# Fitting a nanobody to replication factor A protein 3

How does a binder hold a surface where charged, polar and oily side chains sit close together? Burying the oily ones is favorable, but the others need new partners for any water they lose. This site on replication factor A protein 3 from Mucoromycotina poses that problem across helix, strand and loop.

Target sequence: MEKPTPRINSGLRQKYIDKTVRLTGKVVSFTGESALVESSDGGQIIIKTNRDTTWGTSYVELIGRVEKDFTFTEFSSINLGENIDLKLVDKVVEYGQKYPDLFE

Starting nanobody: QVQLVESGGRLVQTGGSLRLSCAASGDTSSIKISGWFRQAPGKEREFVAAIEASSGIPYYADSVAGRFTISRDNAKNTVALQMNSLKPEDTAIYYCAASTSYAFVGSYDYWGQGTQVTVSS

Co-folded model of the target and the binder:
């Protein structure tokens, strides 16, 4: 990537339709073809998972595309473990919106 | 089963405001998303707004963003749509809808009968 992928939460999806973004959240359920992830603002997002996706931890970071129906198509993911403060993550999302030159 | 009943549709002038309400009854604990759709004569039903029941996070179609506000009163199992700065293009039958999944656009599981909103020029 030539520049950093924006970090979003569930409420910001409207702003980023058809854009590649970064999303941190807690896995709520996972069926292997799709998943439900709780974003840092508490909203629930339907994830269309990558064929190769295996999530071994409760918290994940996703890179993917926000679709017009507000689902999220996953391109890649990183396991973040069990000790993530989603409230703090949401502040990072907020600061990225407020100070885009510093966080993009 | 969930039953949805809309109220509040009427004739208003351009620039006016109107509040729609949707009362839900039955197995309301199963509802994940509540929404409003609208259909003008000869057009397809279109998404207007939705709200996630647990988080209260609202979502809006581009055509209404900044003018309409969706809200939910969990104690009364009601969902409201406050419509400000109304335009003739907002004339439609407005439908309340509810989903037991986290789908915001597309088919919802339950639908109201609709309430007519007419915005005169």
């Amino acid at each position: 990537m030539e520049k950093p992928t924006p970090r979003i939460n569930s409420g910001l999806r409207q702003k980023y339709i058809d854009k590649t973004v970064r999303l941190t959240g807690k896995v709520v359920s996972f069926t292997g073809e799709s998943a439900l992830v709780e974003s840092s603002d508490g909203g629930q997002i339907i994830i269309k998972t990558n064929r190769d996706t295996t999530w071994g931890t409760s918290y994940v970071e996703l890179i993917g595309r926000v679709e017009k129906d507000f689902t999220f198509t996953e391109f890649s993911s990183i396991n973040l473990g069990e000790n993530i403060d989603l409230k703090l993550v949401d502040k990072v999302v907020e600061y990225g919106q407020k100070y885009p030159d510093l966080f993009e | 089963q969930v039953q949805l009943v809309e109220s509040g549709g009427r004739l208003v002038q351009t620039g006016g405001s109107l509040r729609l309400s949707c009362a839900a009854s039955g197995d309301t604990s199963s509802i994940k998303i509540s929404g409003w759709f609208r259909q003008a004569p000869g057009k397809e039903r279109e998404f207007v707004a939705a709200i996630e029941a647990s988080s209260g996070i609202p979502y809006y179609a581009d055509s209404v963003a900044g003018r309409f506000t969706i809200s939910r009163d969990n104690a009364k199992n009601t969902v409201a749509l406050q419509m400000n700065s109304l335009k003739p293009e907002d004339t439609a039958i407005y439908y309340c809808a509810a989903s037991t999944s986290y789908a915001f656009v597309g088919s919802y599981d339950y639908w109201g009968q609709g309430t007519q909103v007419t915005v005169s020029s």

Numbering runs sequentially along each chain, without an antibody scheme. Nothing here is measured: all structures and effects on binding are computed.

Each trial makes one or more swaps in the baseline, the best nanobody so far. Residues are the nanobody's unless identified as the target's.

## Trial 1: S54→R

Where does S54→R stand relative to the baseline? About level in predicted binding. In CDR2, S54 has no steady contact, while the longer, positive arginine forms a salt bridge with target E38. The cost of pulling both charges from water may offset their attraction. The baseline keeps serine.

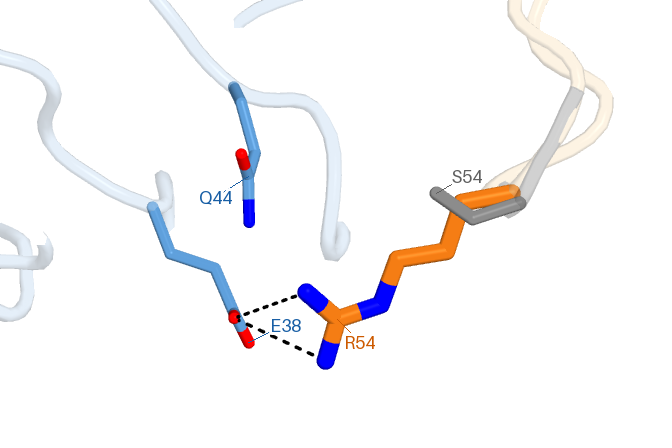
S54→R with target E38 and Q44, showing the old side chain in gray, the new one in orange and target residues in blue. Only one of the repeated predictions is pictured each time, with dashes for its possible hydrogen bonds; only those that persist from model to model count as bonds in the text.

## Trial 2: Y102→L

Is the Y102→L variant a stronger binder? No, it is predicted to be weaker. Y102, in CDR3, lies against target strand residues L36, Q44 and I46. With leucine, the nanobody cannot be placed reliably. Leucine is oily too, but may lack the breadth to cover this patch. The swap is dropped.

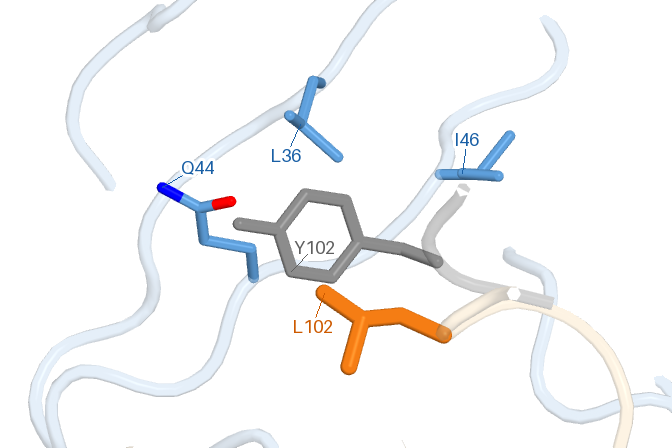
Y102→L with target L36, Q44 and I46.

## Trial 3: Y59→F

Would Y59→F improve the design? No, it is a predicted setback. Y59, in CDR2, hydrogen-bonds to target R13 and rests against target Q14 and F70. Phenylalanine keeps the ring without the hydroxyl, and the binding geometry becomes uncertain, suggesting that the hydroxyl helps anchor the loop. Tyrosine stays.

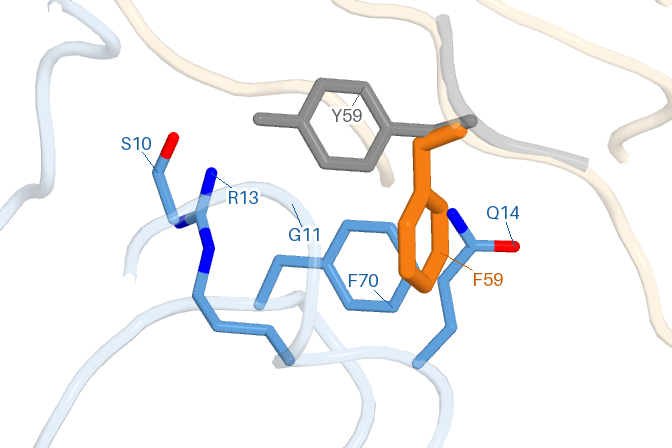
Y59→F, laid onto the earlier design's pose, with target S10, G11, R13, Q14 and F70.

## Trial 4: I57→Y

Which direction does binding move with I57→Y? Downward, by prediction. I57, in CDR2, leans on target loop residue D41, and the tyrosine variant has no dependable placement. A long, rigid ring may not fit where the compact isoleucine does. The baseline is unchanged.

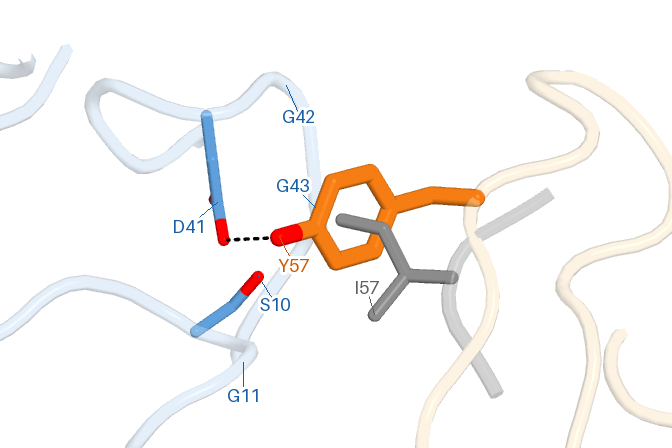
I57→Y with target S10, G11, D41, G42 and G43.

## Trial 5: F104→M

Is binding lower or higher after F104→M? Predicted binding is higher. Both side chains at this CDR3 position touch target F70, and with methionine, the nanobody's F47 reaches that ring too. A flexible nonpolar chain may let the surfaces settle together more closely than phenylalanine allows. This variant becomes the baseline.

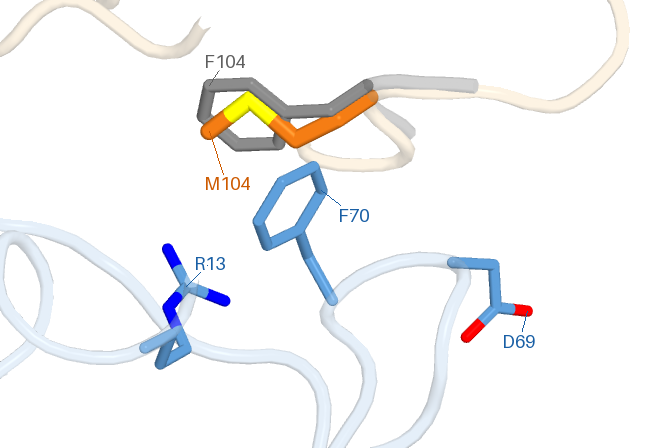
F104→M with target R13, D69 and F70.

## Trial 6: Y102→L

What is the outcome of Y102→L now that M104 is present? A large predicted reduction in binding. Tyrosine still covers target L36, Q44 and I46, and leucine again leaves the pose unresolved. The gain two residues away does not appear to make that ring dispensable, so Y102 stays.

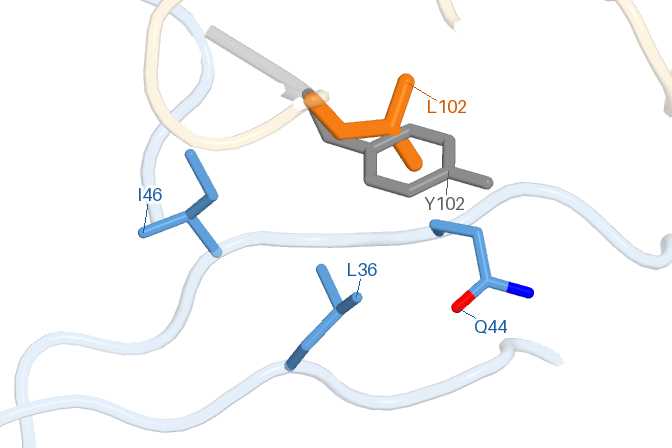
Y102→L, laid onto the earlier design's pose, with target L36, Q44 and I46.

## Trial 7: S55→H

Where does S55→H leave the design? Far behind the baseline in modelled binding. S55, in CDR2, only grazes target G42 and G43, and histidine yields no trustworthy pose. Glycines let a partner come right up to the backbone, so this light contact may leave too little room for a ring. Serine is retained.

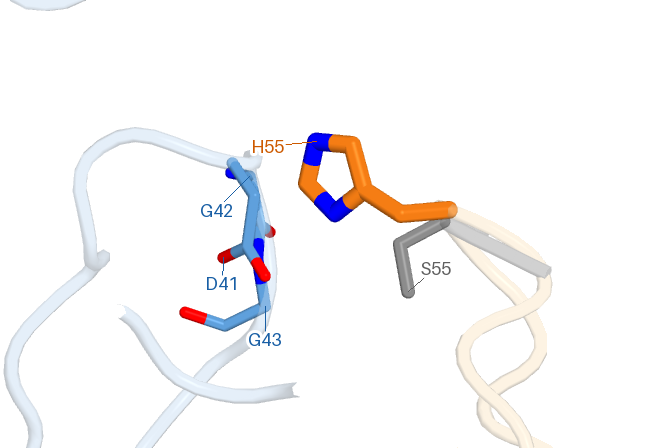
S55→H, laid onto the earlier design's pose, with target D41, G42 and G43.

## Trial 8: Y59→H/Y102→S

Does Y59→H/Y102→S make a stronger binder? No, a much weaker one is predicted. In this baseline, Y59 hydrogen-bonds to target S10 and R13 and also touches target G11 and F70, while Y102 covers target L36, Q44 and I46.

The variant has no settled placement. Histidine has less reach than tyrosine and serine has no ring, so either could be responsible. Neither swap is kept.

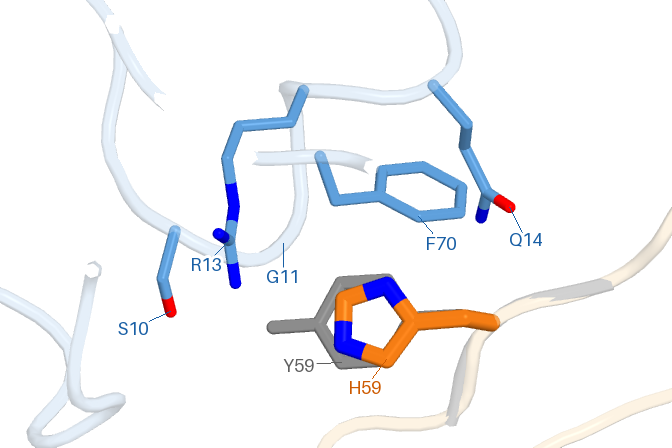
Y59→H from the double swap, laid onto the earlier design's pose, with target S10, G11, R13, Q14 and F70.

## Trial 9: S54→R/G106→E

Would S54→R/G106→E improve on the baseline? Yes, it is a predicted improvement. Neither position 54 in CDR2 nor position 106 in CDR3 touches the target steadily, before or after, so contacts do not explain the gain. S54→R alone was neutral on an earlier baseline, but that is not enough to credit the glutamate. Both swaps are carried forward.

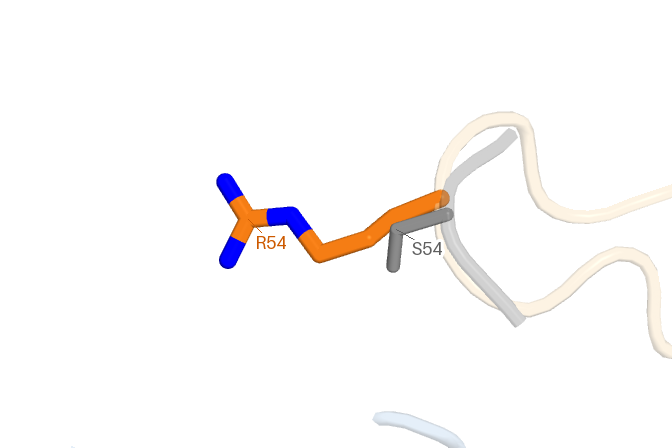
S54→R from the double swap, with no target residue close enough to be drawn.

## Trial 10: M104→L

Which way does M104→L move binding? Upward, according to the prediction. Leucine keeps methionine's contact with target F70. Both outdo the original phenylalanine, suggesting that this spot prefers a nonaromatic, oily side chain, and leucine may add to that by giving up less flexibility on binding. L104 joins the baseline.

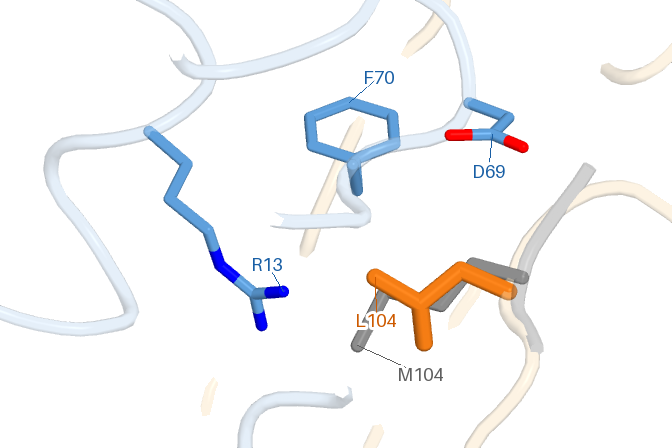
M104→L with target R13, D69 and F70.

## Trial 11: E52→F

Is binding lower or higher with E52→F? It is computed to be far lower. E52, in CDR2, sits against target G43 and hydrogen-bonds to the backbone of target Q44. Phenylalanine cannot make that bond, and no clear pose emerges. It may both crowd the strand and deprive the backbone of a polar partner. Glutamate remains.

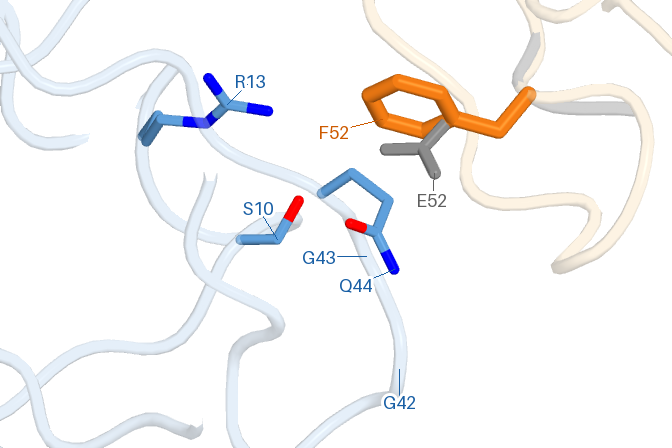
E52→F, laid onto the earlier design's pose, with target S10, R13, G42, G43 and Q44.

## Trial 12: I57→H

What does I57→H do to binding? It brings a large predicted reduction. Isoleucine rests on target D41, and although histidine could in principle hydrogen-bond to an aspartate, the variant cannot be positioned with confidence. Together with the tyrosine result, this suggests that polar rings suit the space poorly. I57 stays.

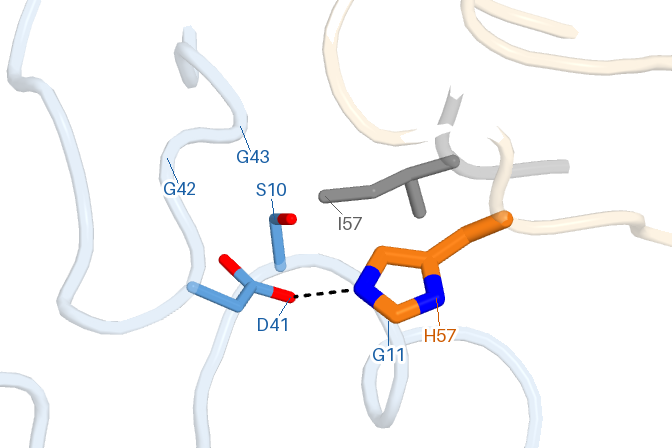
I57→H with target S10, G11, D41, G42 and G43.

## Trial 13: E106→K

How does E106→K compare with the baseline? The two are about level in predicted binding. In the current baseline, E106 lies near target D69, a like charge. Lysine removes that possible repulsion but only brushes the aspartate. Water may screen the charges enough that their sign matters little. The baseline keeps E106.

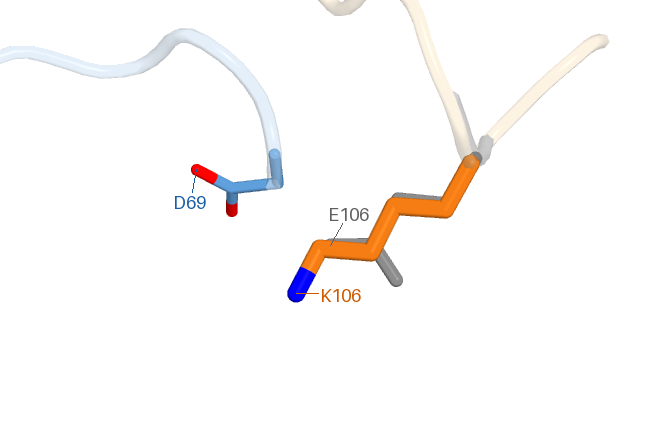
E106→K with target D69.

## Trial 14: Y102→P

Is the Y102→P variant stronger? No, it is expected to bind far more weakly. The tyrosine that spans target L36, Q44 and I46 is gone, and the pose becomes doubtful. Proline's small ring closes onto its own backbone, so it probably cannot cover the patch and may also distort CDR3. It is not adopted.

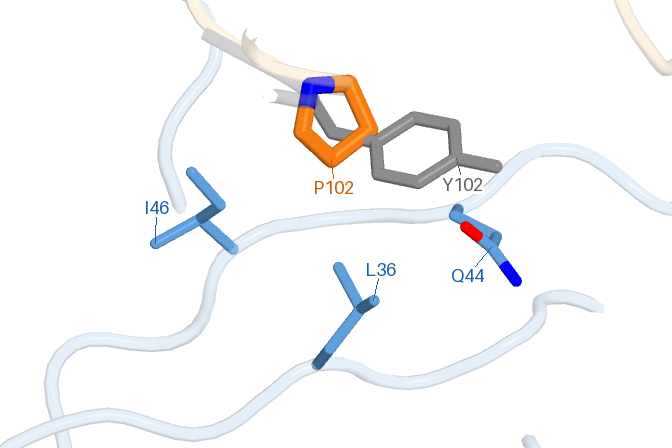
Y102→P with target L36, Q44 and I46.

## Trial 15: Y59→D

Would Y59→D be an improvement? No, it is a large predicted setback. Y59 hydrogen-bonds to target S10 and R13 and lies against target R13 and F70. Aspartate might attract the arginine, yet no reliable arrangement appears. It is probably too short to replace the hydroxyl's bonds, and it offers no ring for packing. Y59 is kept.

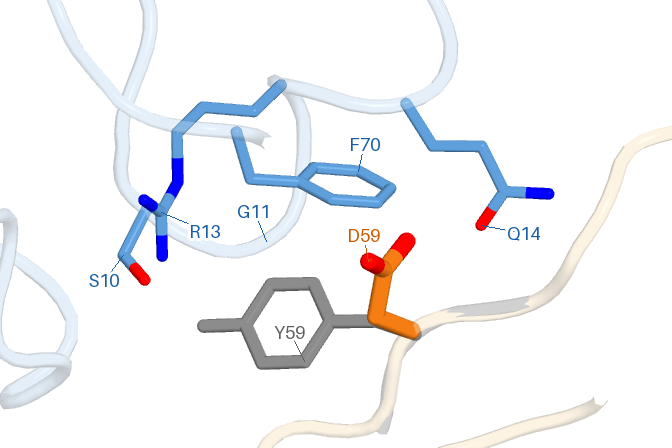
Y59→D, laid onto the earlier design's pose, with target S10, G11, R13, Q14 and F70.

## Trial 16: R54→Y/Y102→F

In which direction does R54→Y/Y102→F shift binding? Sharply downward, as modelled. In this baseline, R54 forms a salt bridge with target E38, whereas tyrosine there finds no steady contact. F102 still touches target L36, Q44 and I46, just as Y102 does.

The lost bridge is the visible change, but serine did about as well as arginine in trial 1, and the missing hydroxyl at 102 could matter too. Neither swap can be singled out, and both are dropped.

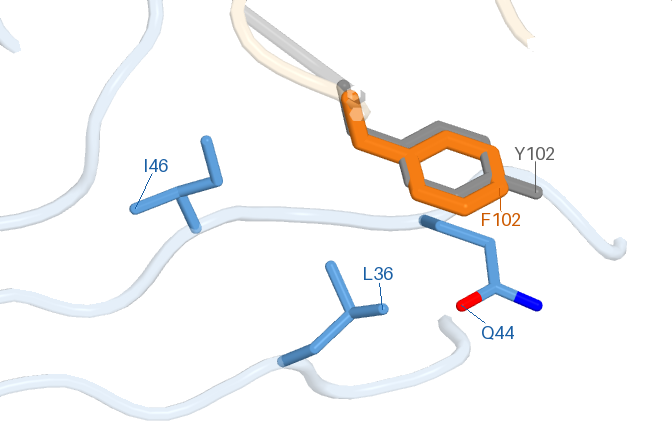
Y102→F from the double swap, with target L36, Q44 and I46.

## Trial 17: Y102→K

Does binding end up lower or higher after Y102→K? Far lower, by prediction. With lysine replacing the ring on target L36, Q44 and I46, the nanobody's placement is unclear. A thin, charged chain is probably a poor cover for this largely oily patch. The baseline retains tyrosine.

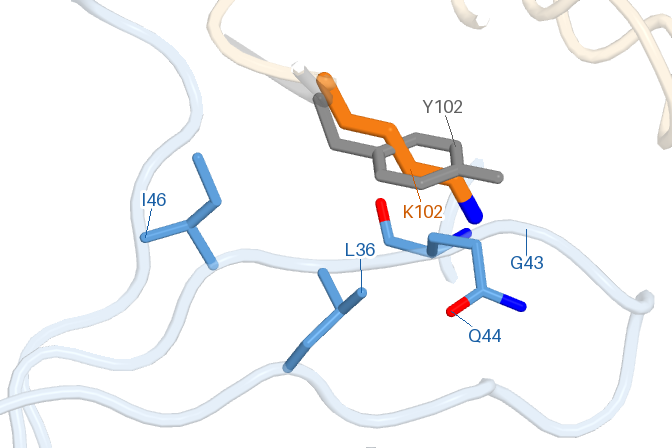
Y102→K, laid onto the earlier design's pose, with target L36, G43, Q44 and I46.

## Trial 18: Y59→G

What is the binding outcome of Y59→G? A large predicted reduction. Glycine removes the side chain that bonds to target S10 and R13 and rests on target F70, and no convincing pose remains. The replacements tried here all suggest a need for both the ring and the hydroxyl at its tip. The baseline stands.

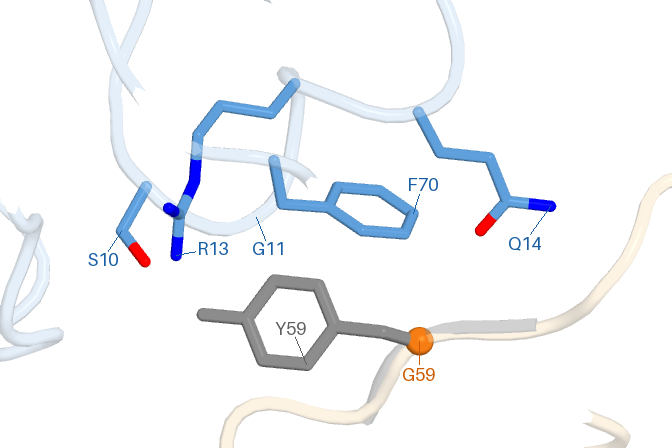
Y59→G, laid onto the earlier design's pose, with target S10, G11, R13, Q14 and F70.

## What does this target want from a binder?

The best design overall comes from trial 10 and differs from the start by S54→R/F104→L/G106→E. It is predicted to bind far better than the starting nanobody, though its modelled interface carries only moderate confidence.

Final nanobody: QVQLVESGGRLVQTGGSLRLSCAASGDTSSIKISGWFRQAPGKEREFVAAIEARSGIPYYADSVAGRFTISRDNAKNTVALQMNSLKPEDTAIYYCAASTSYALVESYDYWGQGTQVTVSS

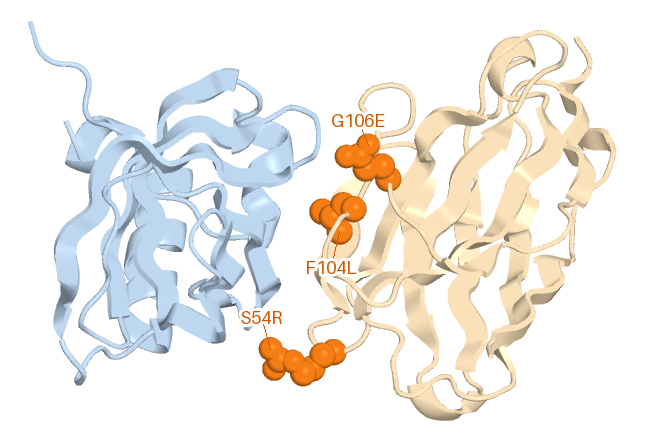
The whole final complex, with the target pale blue, the nanobody pale orange and the side chains that differ from the start as orange spheres.

The predictions favor two tyrosines as anchors. Y59 joins hydrogen bonds to target S10 and R13 with packing against target F70, while Y102 spreads over target L36, Q44 and I46. Phenylalanine at 102 keeps those contacts, but appears only in a double swap that fares much worse.

At 104, the predictions favor a nonaromatic, oily side chain against target F70, with leucine ahead of methionine and methionine ahead of phenylalanine. In CDR2, they favor E52 bonding to the backbone of target Q44, a small serine at 55 and a compact isoleucine at 57 against target D41. V105 also touches target D69 and F70, and the backbone of framework Y60 bonds to target Q14, though neither position is varied.

Charge is a less certain guide. R54 pairs with target E38 in the final model, but its predicted gain comes only together with E106, and position 106 accepts either charge about equally. The predictions argue most clearly against replacing either anchoring tyrosine or placing rings at 52, 55 or 57.